Reading a binding surface, one swap at a time

The surface that this binder covers is a largely nonpolar patch, built from two stretches of helix and the loops beside them. Aromatic rings stand out across it, positively charged side chains sit among them, and parts of the loop backbone are open to hydrogen bonding. The patch belongs to a DUF192 domain-containing protein from Thermanaerothrix, and the sequence shown may be one domain of it. The binder is a small helical protein of 89 residues. Every structure and every effect described here is computed by a structure prediction model, and none has been confirmed by experiment.

Target sequence: MPLGIIQNLTRPLEIPLRVRVCSSYWERLRGLMFHPRLAPYEGILLVEPEEGRFQAAIHMLFMRFDIAVVWINRAGRVVDVRHARPWKGIYMPQQPASYILEIHPIHLSHFRVSDEVEITIL

Starting binder sequence: MVEELMKVEPDPKSIFEFAKKVSRKEWFDFLEDAKENPRKVFGDEEPVRGLMVERVEGLLELRDKFDEEELDSVKSQFFFTLKKVLLHQ

Here is the predicted structure of the unmutated complex.
């Protein structure tokens, strides 16, 4: 799995996020299930082949910790931000997305709808 | 159950309403069948089939851990995932 660097161009983070890029169907299907923890500036980036709402929706079965979920469209704009809790339900973005960023909840205040995000896949 | 799920609109509300209609008995009967006949339920593609079996086994281990409201959410999240798997083909 390649690494990605995430920066918010609208509201710059003190430290860019370092994420594992999940682009294959099975990588996206697995996600963070059964993971024991998430470091504050790490996470995963799910890359969907098509931009959509249902395709970008996520579940929280077998999650062991809360996450911040940031949906980003193909143009690099944030379209939705949610606090997702283990086992609680299906989270679907309000607008179509091509990228789903799953990161530590401390970043819930670091992203707002319409922010421009820079995604760099290494 | 799979045939009926395929007719459900691909959105969280519709999948949740479908899940509420599946009784506790029907749910666990389905999970047991999926564990015993995973190819029938999830298709042949690996590692996808294996990832779905892992979910089924985990949910069966947690049989008594959820009240009915929590179980509705758990069922809907599994059916959401299953619908995505079936649509992936």
């Amino acid at each position: 799995m390649p690494l990605g660097i995430i920066q918010n161009l609208t509201r710059p983070l003190e430290i860019p996020l370092r994420v594992r890029v999940c682009s294959s169907y099975w990588e996206r299907l697995r996600g963070l299930m059964f993971h024991p923890r998430l470091a504050p500036y790490e996470g995963i980036l799910l890359v969907e082949p098509e931009e959509g709402r249902f395709q970008a929706a996520i579940h929280m079965l077998f999650m062991r910790f809360d996450i911040a979920v940031v949906w980003i469209n193909r143009a690099g704009r944030v379209v939705d931000v949610r606090h997702a809790r283990p086992w609680k339900g299906i989270y679907m973005p309000q607008q179509p997305a091509s990228y789903i960023l799953e990161i530590h909840p401390i970043h819930l205040s670091h992203f707002r709808v319409s922010d421009e995000v820079e995604i760099t896949i290494l | 159950m799979v045939e009926e799920l395929m007719k459900v609109e691909p959105d969280p509300k519709s999948i949740f309403e479908f899940a509420k209609k599946v009784s506790r008995k029907e749910w666990f009967d389905f999970l047991e069948d999926a564990k015993e006949n995973p190819r029938k339920v999830f298709g042949d593609e690996e590692p996808v089939r294996g990832l779905m079996v892992e979910r089924v086994e985990g949910l069966l281990e947690l049989r008594d851990k959820f009240d009915e409201e929590e179980l509705d959410s758990v069922k809907s999240q599994f059916f959401f995932t299953l619908k995505k798997v079936l649509l992936h083909q």

On the target, the helical part of the patch supplies Tyr25, Trp26, Leu29, Arg30, Phe54 and Gln55. The loops supply Met33, Phe34, the run from Ala57 to Phe62, and the run from Trp87 to Met92. In the starting model, the binder meets this surface mainly with its fifth and sixth helices. Its Pro10, Pro12 and Ile15 reach toward target Phe54, Ile90 and Met92. Binder Phe80 sits among Phe54, Ala57, Ile58, His59 and Ile90, while the side chain of binder Gln77 hydrogen-bonds to the target backbone at Met60, Leu61 and Trp87.

Each round below makes one swap in the best design so far, and a swap is kept only if the prediction improves.

The first round concerns binder Asp11, in a loop near the edge of the interface, where it makes only slight contact with target Phe54. The swap is D11V, which trades a negative charge for a nonpolar side chain. Does a greasier residue help beside a phenylalanine?

Result: D11V is predicted to be strongly damaging, and the starting design stays in place. The model no longer settles on a reliable placement for the binder, so there are no new contacts to interpret. Such a light contact does not explain so large an effect.

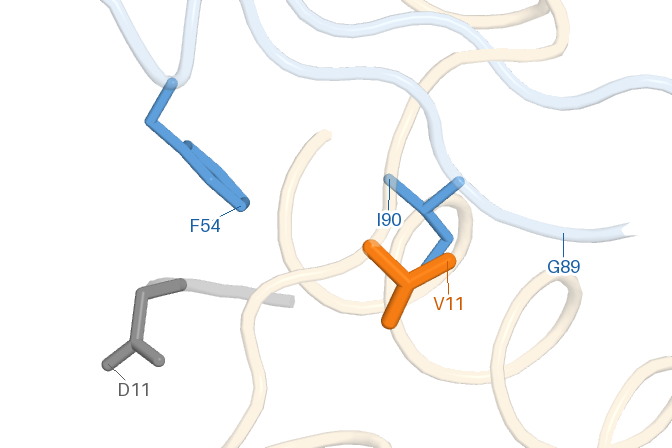
D11V, with the variant laid onto the earlier design's pose: old side chain gray, new one orange, and target residues Phe54, Gly89 and Ile90 blue. In every panel, a dashed line is a polar contact in that particular model; the text counts only contacts that most of the models share.

Next comes Thr81 in the binder's sixth helix, which lightly touches target Leu29 and His59. The swap is T81V, similar in size but without the hydroxyl group. Is that hydroxyl worth keeping here?

Result: T81V is favored by the calculation, and it becomes the best design so far. Val81 now rests firmly against His59. Elsewhere, binder Leu51 picks up Arg30 while binder Val85 lets go of Leu29. A likely reason is that a fully nonpolar side chain suits this contact better than a polar one.

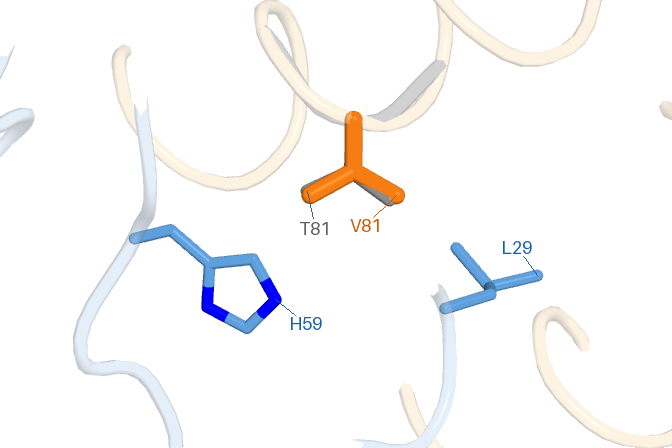
T81V, shown with target residues Leu29 and His59.

Four residues further along the same helix is Val85, which now has only light contact with target Tyr25 and Leu29. The swap V85G removes its side chain altogether. How much does that side chain contribute?

Result: V85G is predicted to be tolerated, with affinity essentially unchanged, so the best design so far stands. Gly85 keeps a faint contact with Tyr25. Binder Met52 gains Leu29, while binder Lys84 loses its hydrogen bond to the backbone of Ala57. The small effect fits how little the valine was touching.

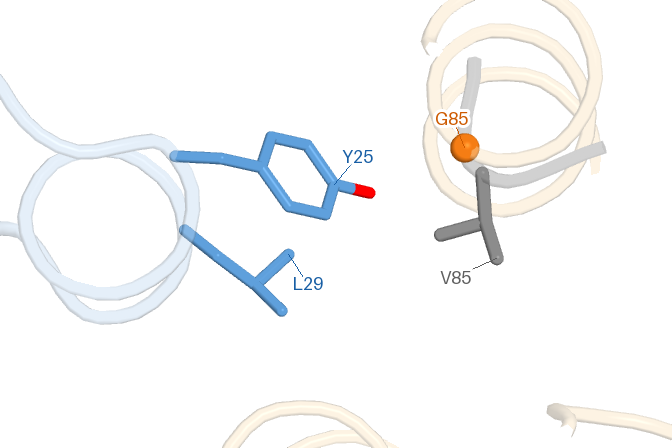
V85G, shown with target residues Tyr25 and Leu29.

Binder Glu54, in the fifth helix, lies against target Phe34. The swap E54Q keeps the size and polarity but removes the negative charge. Does the charge matter at this spot?

Result: The calculation sees hardly any difference, and E54Q is not carried forward. Gln54 holds the same contact with Phe34, and the backbone of binder Lys84 gains a hydrogen bond to Tyr25. With its shape nearly unchanged, the side chain probably does much the same job here with or without the charge.

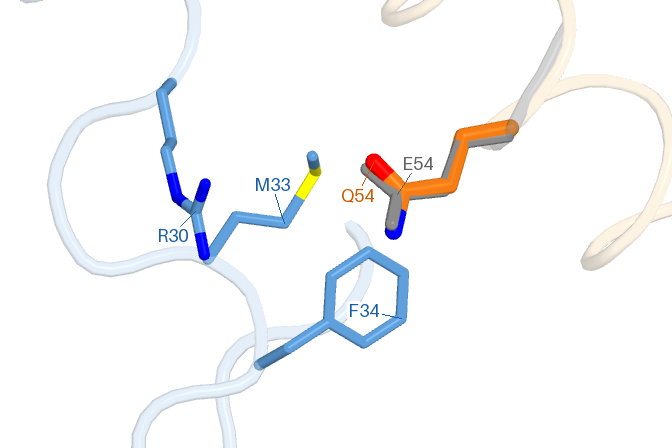
E54Q, shown with target residues Arg30, Met33 and Phe34.

Back in the sixth helix, binder Val74 sits against target Trp87. The swap V74M offers a longer, more flexible side chain that is still nonpolar. Does more reach mean a better grip on the tryptophan?

Result: Predicted affinity decreases sharply, and Val74 is retained. Met74 still meets Trp87, but binder Phe66 loses its own contact with that ring, while binder Val85 gains Leu29. The longer side chain may crowd a spot that suits a compact one.

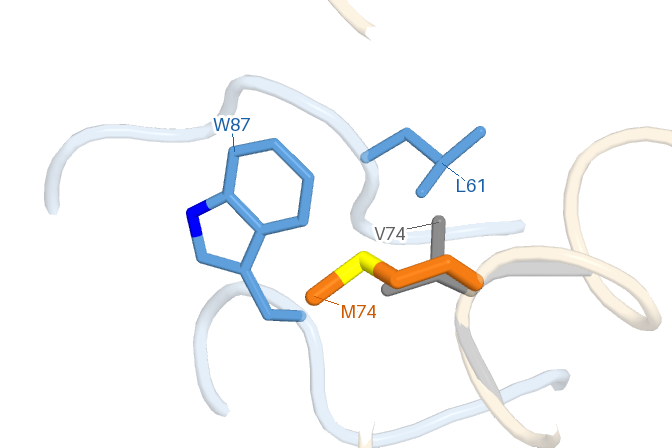
V74M, shown with target residues Leu61 and Trp87.

Binder Val48, in the fifth helix, touches both Tyr25 and Leu29 of the target. The swap is V48P, nonpolar like valine but with a rigid ring that ties back into the backbone. Can a proline take valine's place in this helix?

Result: V48P is strongly disfavored by the calculation and is set aside. Pro48 keeps Tyr25 but loses Leu29. The changes spread, too: binder Ile15 loses Phe54, Leu51 loses Trp26 and Arg55 loses Leu29, with only Val85 gaining Leu29. Since proline fits poorly within most helices, a disturbed helix is a plausible cause.

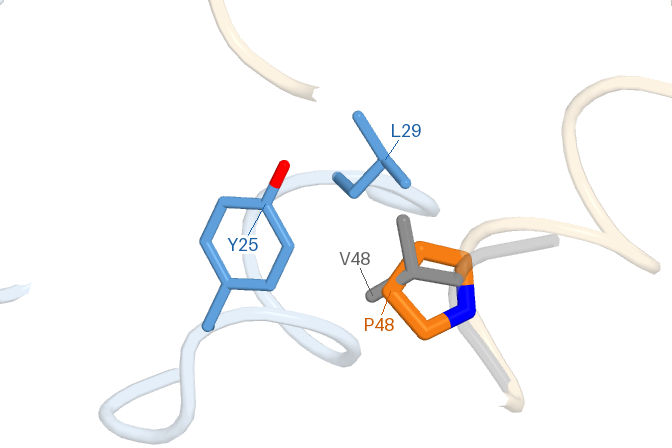
V48P, shown with target residues Tyr25 and Leu29.

Binder Ser73 is in the sixth helix, and its side chain hydrogen-bonds to the target backbone at Trp87 and Lys88. The swap S73A removes the hydroxyl and changes little else. What is that one polar group worth?

Result: A great deal, by this prediction. S73A is expected to be severely damaging, and the serine stays. The model loses its reliable placement of the binder, so no new contacts can be read. Alanine's side chain cannot form hydrogen bonds, which probably leaves the loop backbone without a partner.

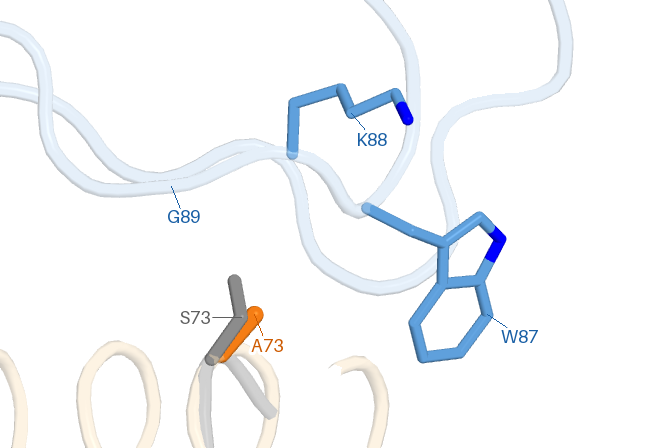
S73A, with the variant laid onto the earlier design's pose, shown with target residues Trp87, Lys88 and Gly89.

Binder Phe66, in a loop, lies against target Trp87. The swap F66H replaces it with a smaller and more polar aromatic ring. Is any aromatic ring enough beside this tryptophan?

Result: F66H is predicted to be damaging, so Phe66 remains in the best design so far. His66 makes only a glancing contact with Trp87, and binder Leu51 loses Trp26. The weaker contact probably reflects histidine's smaller, more polar ring.

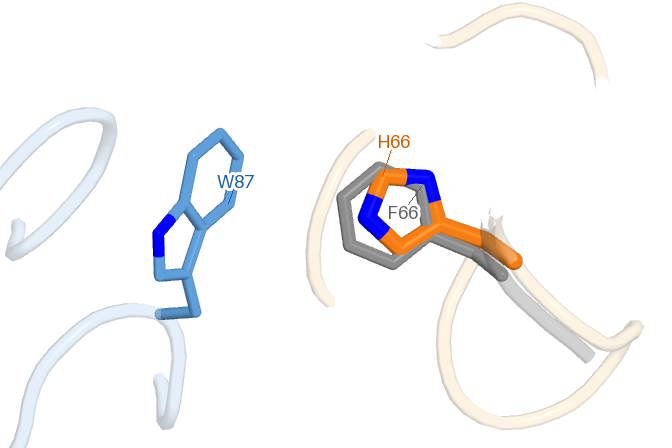
F66H, shown with target residue Trp87.

Binder Leu51, in the fifth helix, reaches Trp26, Leu29 and Arg30 of the target. The swap L51V keeps the side chain nonpolar but shortens it. Can the smaller residue cover the same ground?

Result: Predicted affinity decreases, and the swap is not kept. Val51 holds on to Leu29 but gives up Trp26 and Arg30. Around it, binder Val85 gains Leu29 as Arg55 loses it. A shorter side chain would be expected to reach less, though contact alone may not account for the drop.

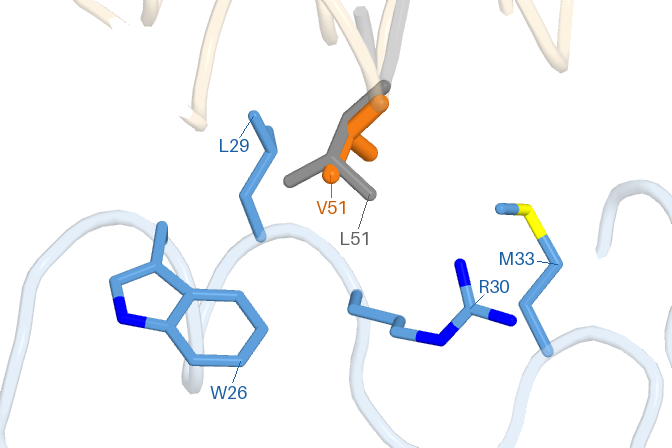
L51V, shown with target residues Trp26, Leu29, Arg30 and Met33.

Binder Pro47 sits in the loop just before the fifth helix, against target Trp26. The swap P47D puts a negatively charged side chain there instead. Does a charge suit the neighborhood of this tryptophan?

Result: The calculation disfavors P47D, and the proline is retained. Asp47 still contacts Trp26, so the loss lies in the kind of contact rather than in its absence. A charged group is probably a poorer neighbor than proline for a large, mostly nonpolar ring.

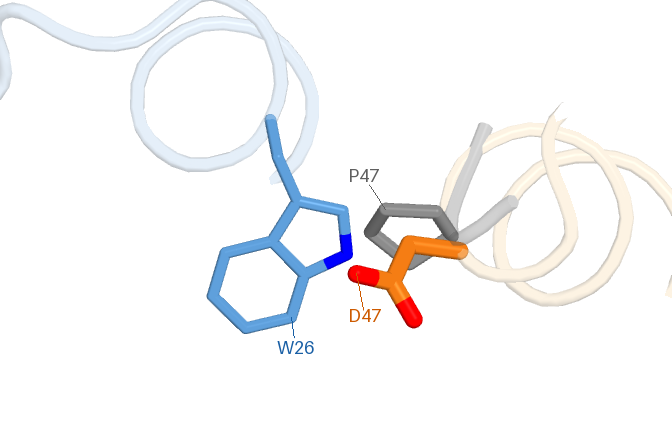
P47D, shown with target residue Trp26.

Binder Pro10, in a loop, rests on target Phe54. The swap P10F sets a large aromatic side chain against that aromatic residue. Do two rings do better than one?

Result: P10F is predicted to be highly damaging and goes no further. Phe10 does meet Phe54, and binder Asp11 joins it there, but binder Ile15 and Phe80 both lose that residue. Phe80 also loses Ile58, while Val85 gains Leu29. The bulkier side chain may simply push out neighbors that were already using the space.

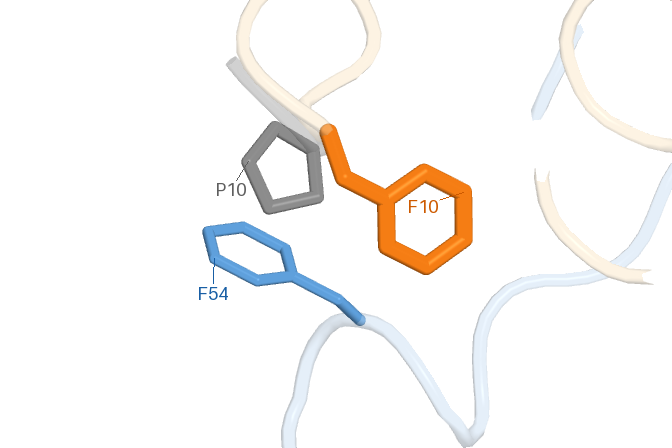
P10F, shown with target residue Phe54.

Binder Phe66 comes up again, still in contact with target Trp87. This time the swap is F66M, nonpolar and flexible but not aromatic. Is greasiness what counts here?

Result: F66M is expected to weaken binding, and Phe66 stays. Met66 has no lasting contact with the target, although binder Val74 gains Leu61. Taken with the histidine swap, this suggests that the large nonpolar ring of phenylalanine suits Trp87 in this design better than either a polar ring or a flexible chain.

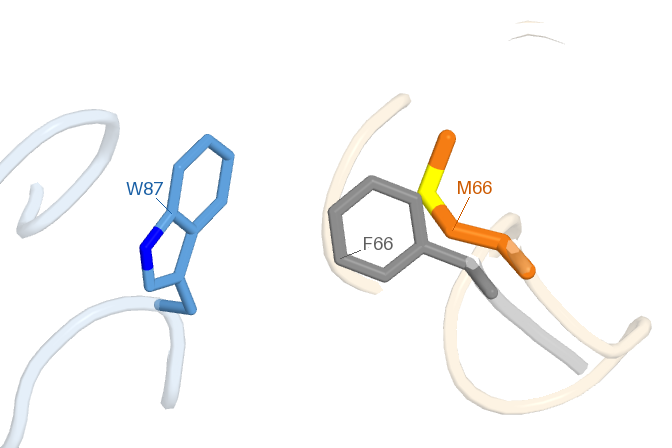
F66M, shown with target residue Trp87.

Binder Leu59, in the fifth helix, lies against target Phe62. The swap L59I keeps the same atoms in a different branching pattern. Does the shape of the side chain matter?

Result: L59I is predicted to be tolerated, with no real change, and the best design so far is left as it is. Ile59 keeps the contact with Phe62. Equal size and equal nonpolar character probably make the two interchangeable here.

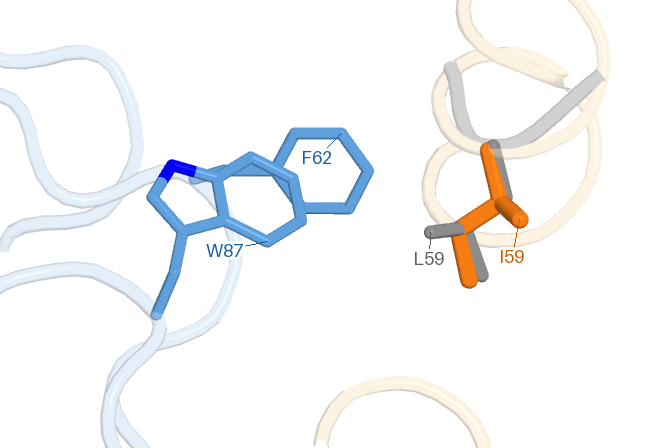
L59I, shown with target residues Phe62 and Trp87.

Binder Lys84, in the sixth helix, touches Phe54 and Gln55, and its side chain hydrogen-bonds to the target backbone at Gln55 and Ala57. The swap K84L gives up the charged end for a purely nonpolar side chain. Which matters more, the polar end or the greasy contact?

Result: Predicted affinity falls steeply, and Lys84 is kept. Leu84 still rests on Phe54, but Gln55 and both backbone hydrogen bonds are gone. Binder Arg55 also loses Leu29 and its hydrogen bond to His59. Leucine's side chain cannot form hydrogen bonds, which is a likely part of the cost.

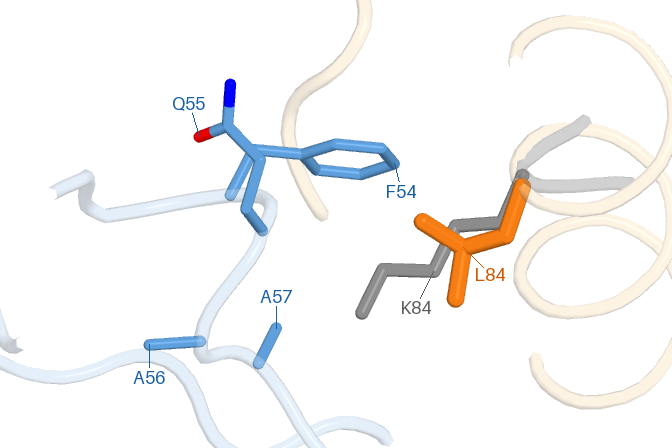
K84L, shown with target residues Phe54, Gln55, Ala56 and Ala57.

Binder His88, near the end of the sixth helix, contacts target Tyr25. The swap H88M exchanges an aromatic, polar ring for a flexible nonpolar chain. Does Tyr25 accept either one?

Result: H88M is disfavored by the calculation, and the histidine remains. Met88 still touches Tyr25, so the contact itself survives. What disappears is histidine's ring and its polarity, and one or both may matter beside a tyrosine.

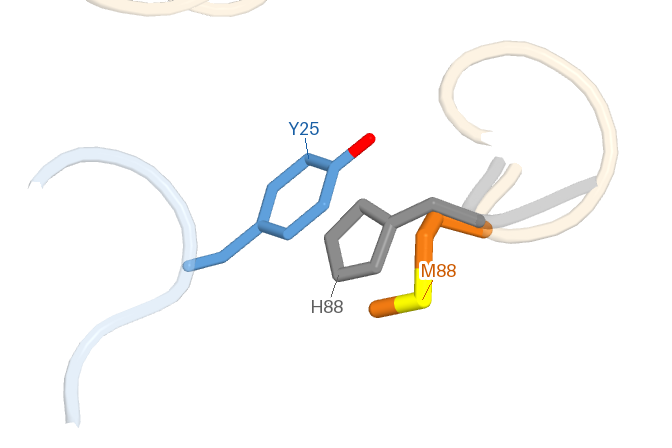
H88M, shown with target residue Tyr25.

Ser73 returns, its side chain still hydrogen-bonded to the target backbone at Trp87 and Lys88. The swap is now S73D, which keeps a polar group but adds length and a negative charge. Can this loop make use of them?

Result: S73D is predicted to be advantageous and joins T81V in the best design so far. Asp73 contacts Lys88 and hydrogen-bonds to the backbone of Gly89 instead, while binder Val85 gains Leu29. A negative charge near a positively charged lysine is a plausible source of the gain.

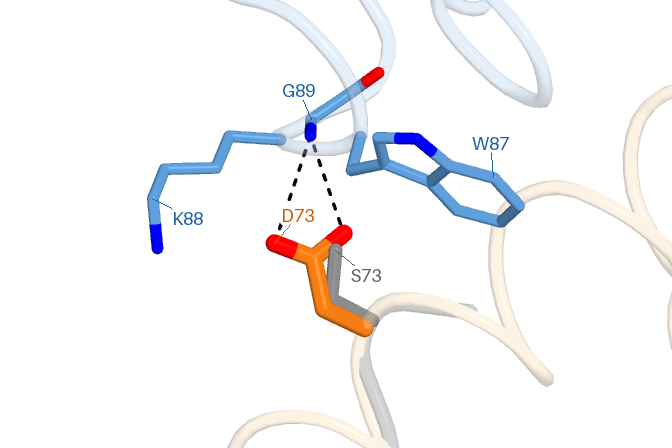
S73D, shown with target residues Trp87, Lys88 and Gly89.

Binder Arg55, in the middle of the fifth helix, touches Leu29, Met33 and Phe62. It also hydrogen-bonds to the backbone of Leu29 and to His59. The swap R55M surrenders the charge and those hydrogen bonds for a flexible nonpolar side chain. Is that a fair trade?

Result: The calculation favors it, and R55M is carried forward with S73D and T81V. Met55 contacts Met33, Leu61 and Phe62, though it no longer reaches Leu29 or His59, and binder Lys84 loses Gln55. The likely reason is that a nonpolar side chain suits these nonpolar neighbors better than a charged one.

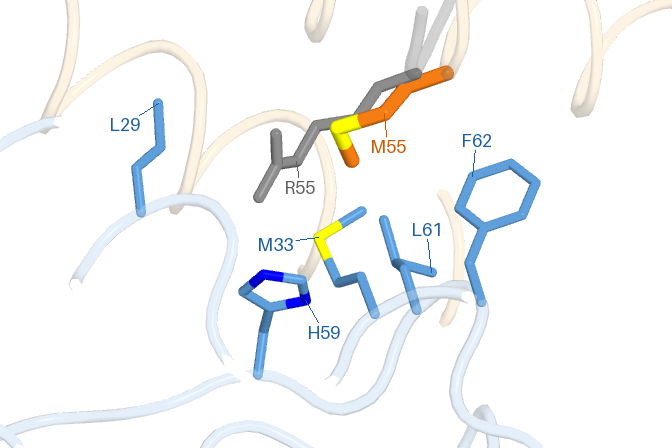
R55M, shown with target residues Leu29, Met33, His59, Leu61 and Phe62.

Leu51 is tested again, still touching Trp26, Leu29 and Arg30. The swap L51Q is close in length but polar. Will a polar side chain serve between a tryptophan and an arginine?

Result: L51Q is predicted to be neutral, and the leucine stays. Gln51 keeps only Arg30. Valine kept a different contact and fared worse, but in an earlier design, so the contacts do not settle what this position needs.

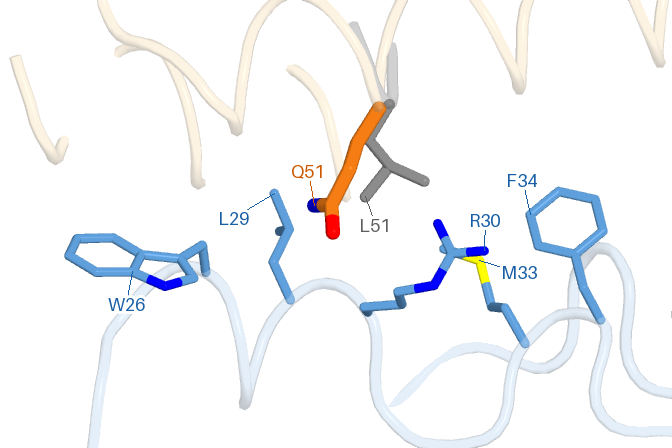
L51Q, shown with target residues Trp26, Leu29, Arg30, Met33 and Phe34.

Finally, F66H is tried once more, now in the design that carries S73D, R55M and T81V. Phe66 again rests on target Trp87. Does the same swap have the same effect in new surroundings?

Result: This time F66H is tolerated, with predicted affinity about level, and Phe66 is kept. His66 again grazes Trp87, just as before. The contact looks the same while the outcome differs, so the cost seems to depend on the rest of the design, and the contacts do not show how.

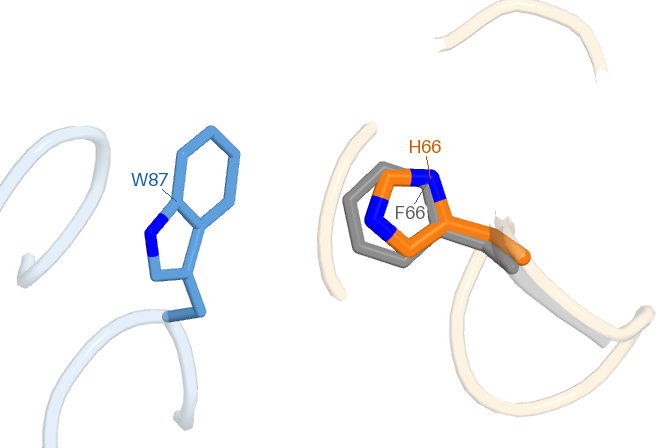
F66H in the later design, shown with target residue Trp87.

The overall best is therefore the design with R55M + S73D + T81V, which is predicted to bind far better than the starting design.

Final binder sequence: MVEELMKVEPDPKSIFEFAKKVSRKEWFDFLEDAKENPRKVFGDEEPVRGLMVEMVEGLLELRDKFDEEELDDVKSQFFFVLKKVLLHQ

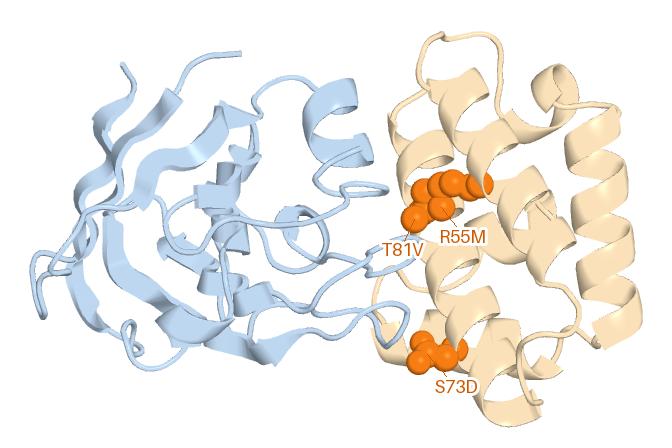
The whole final complex, with the target pale blue, the binder pale orange, and the side chains that differ from the start as orange spheres.

What does this target want from a binder? The predictions favor nonpolar side chains over its greasy center. Position 55 does better with methionine than arginine against Met33, Leu61 and Phe62, and position 81 does better with valine than threonine against His59. Position 59 accepts leucine or isoleucine beside Phe62. Phe80 fills the space around Phe54, Ala57, Ile58, His59 and Ile90 in the final model, but no swap tests it.

Where the target's backbone is exposed, the predictions favor side chains that can hydrogen-bond. At position 73, aspartate beats serine, and alanine is strongly disfavored. Lysine at 84 is much preferred to leucine. Gln77 makes several such bonds as well, though it is also untested.

Around the aromatic residues, fit appears to matter as much as greasiness. The predictions favor compact residues at three places: proline at 10 rather than phenylalanine, proline at 47 rather than aspartate, and valine at 74 rather than methionine. Histidine at 88 is preferred to methionine beside Tyr25. Phenylalanine at 66 is the safer choice beside Trp87, although histidine costs little in the later design.

Some positions teach caution. Proline at 48 is best avoided within the helix, and Asp11 is best left alone even though its contacts do not say why. At 51, valine is disfavored and glutamine is neutral, but the two were tried in different designs. Positions 54 and 85 look forgiving, since glutamine and glycine made little difference there. Those two were tried before S73D and R55M arrived, however, and the final model shows Glu54 in a salt bridge with Arg30, so its charge may deserve another look.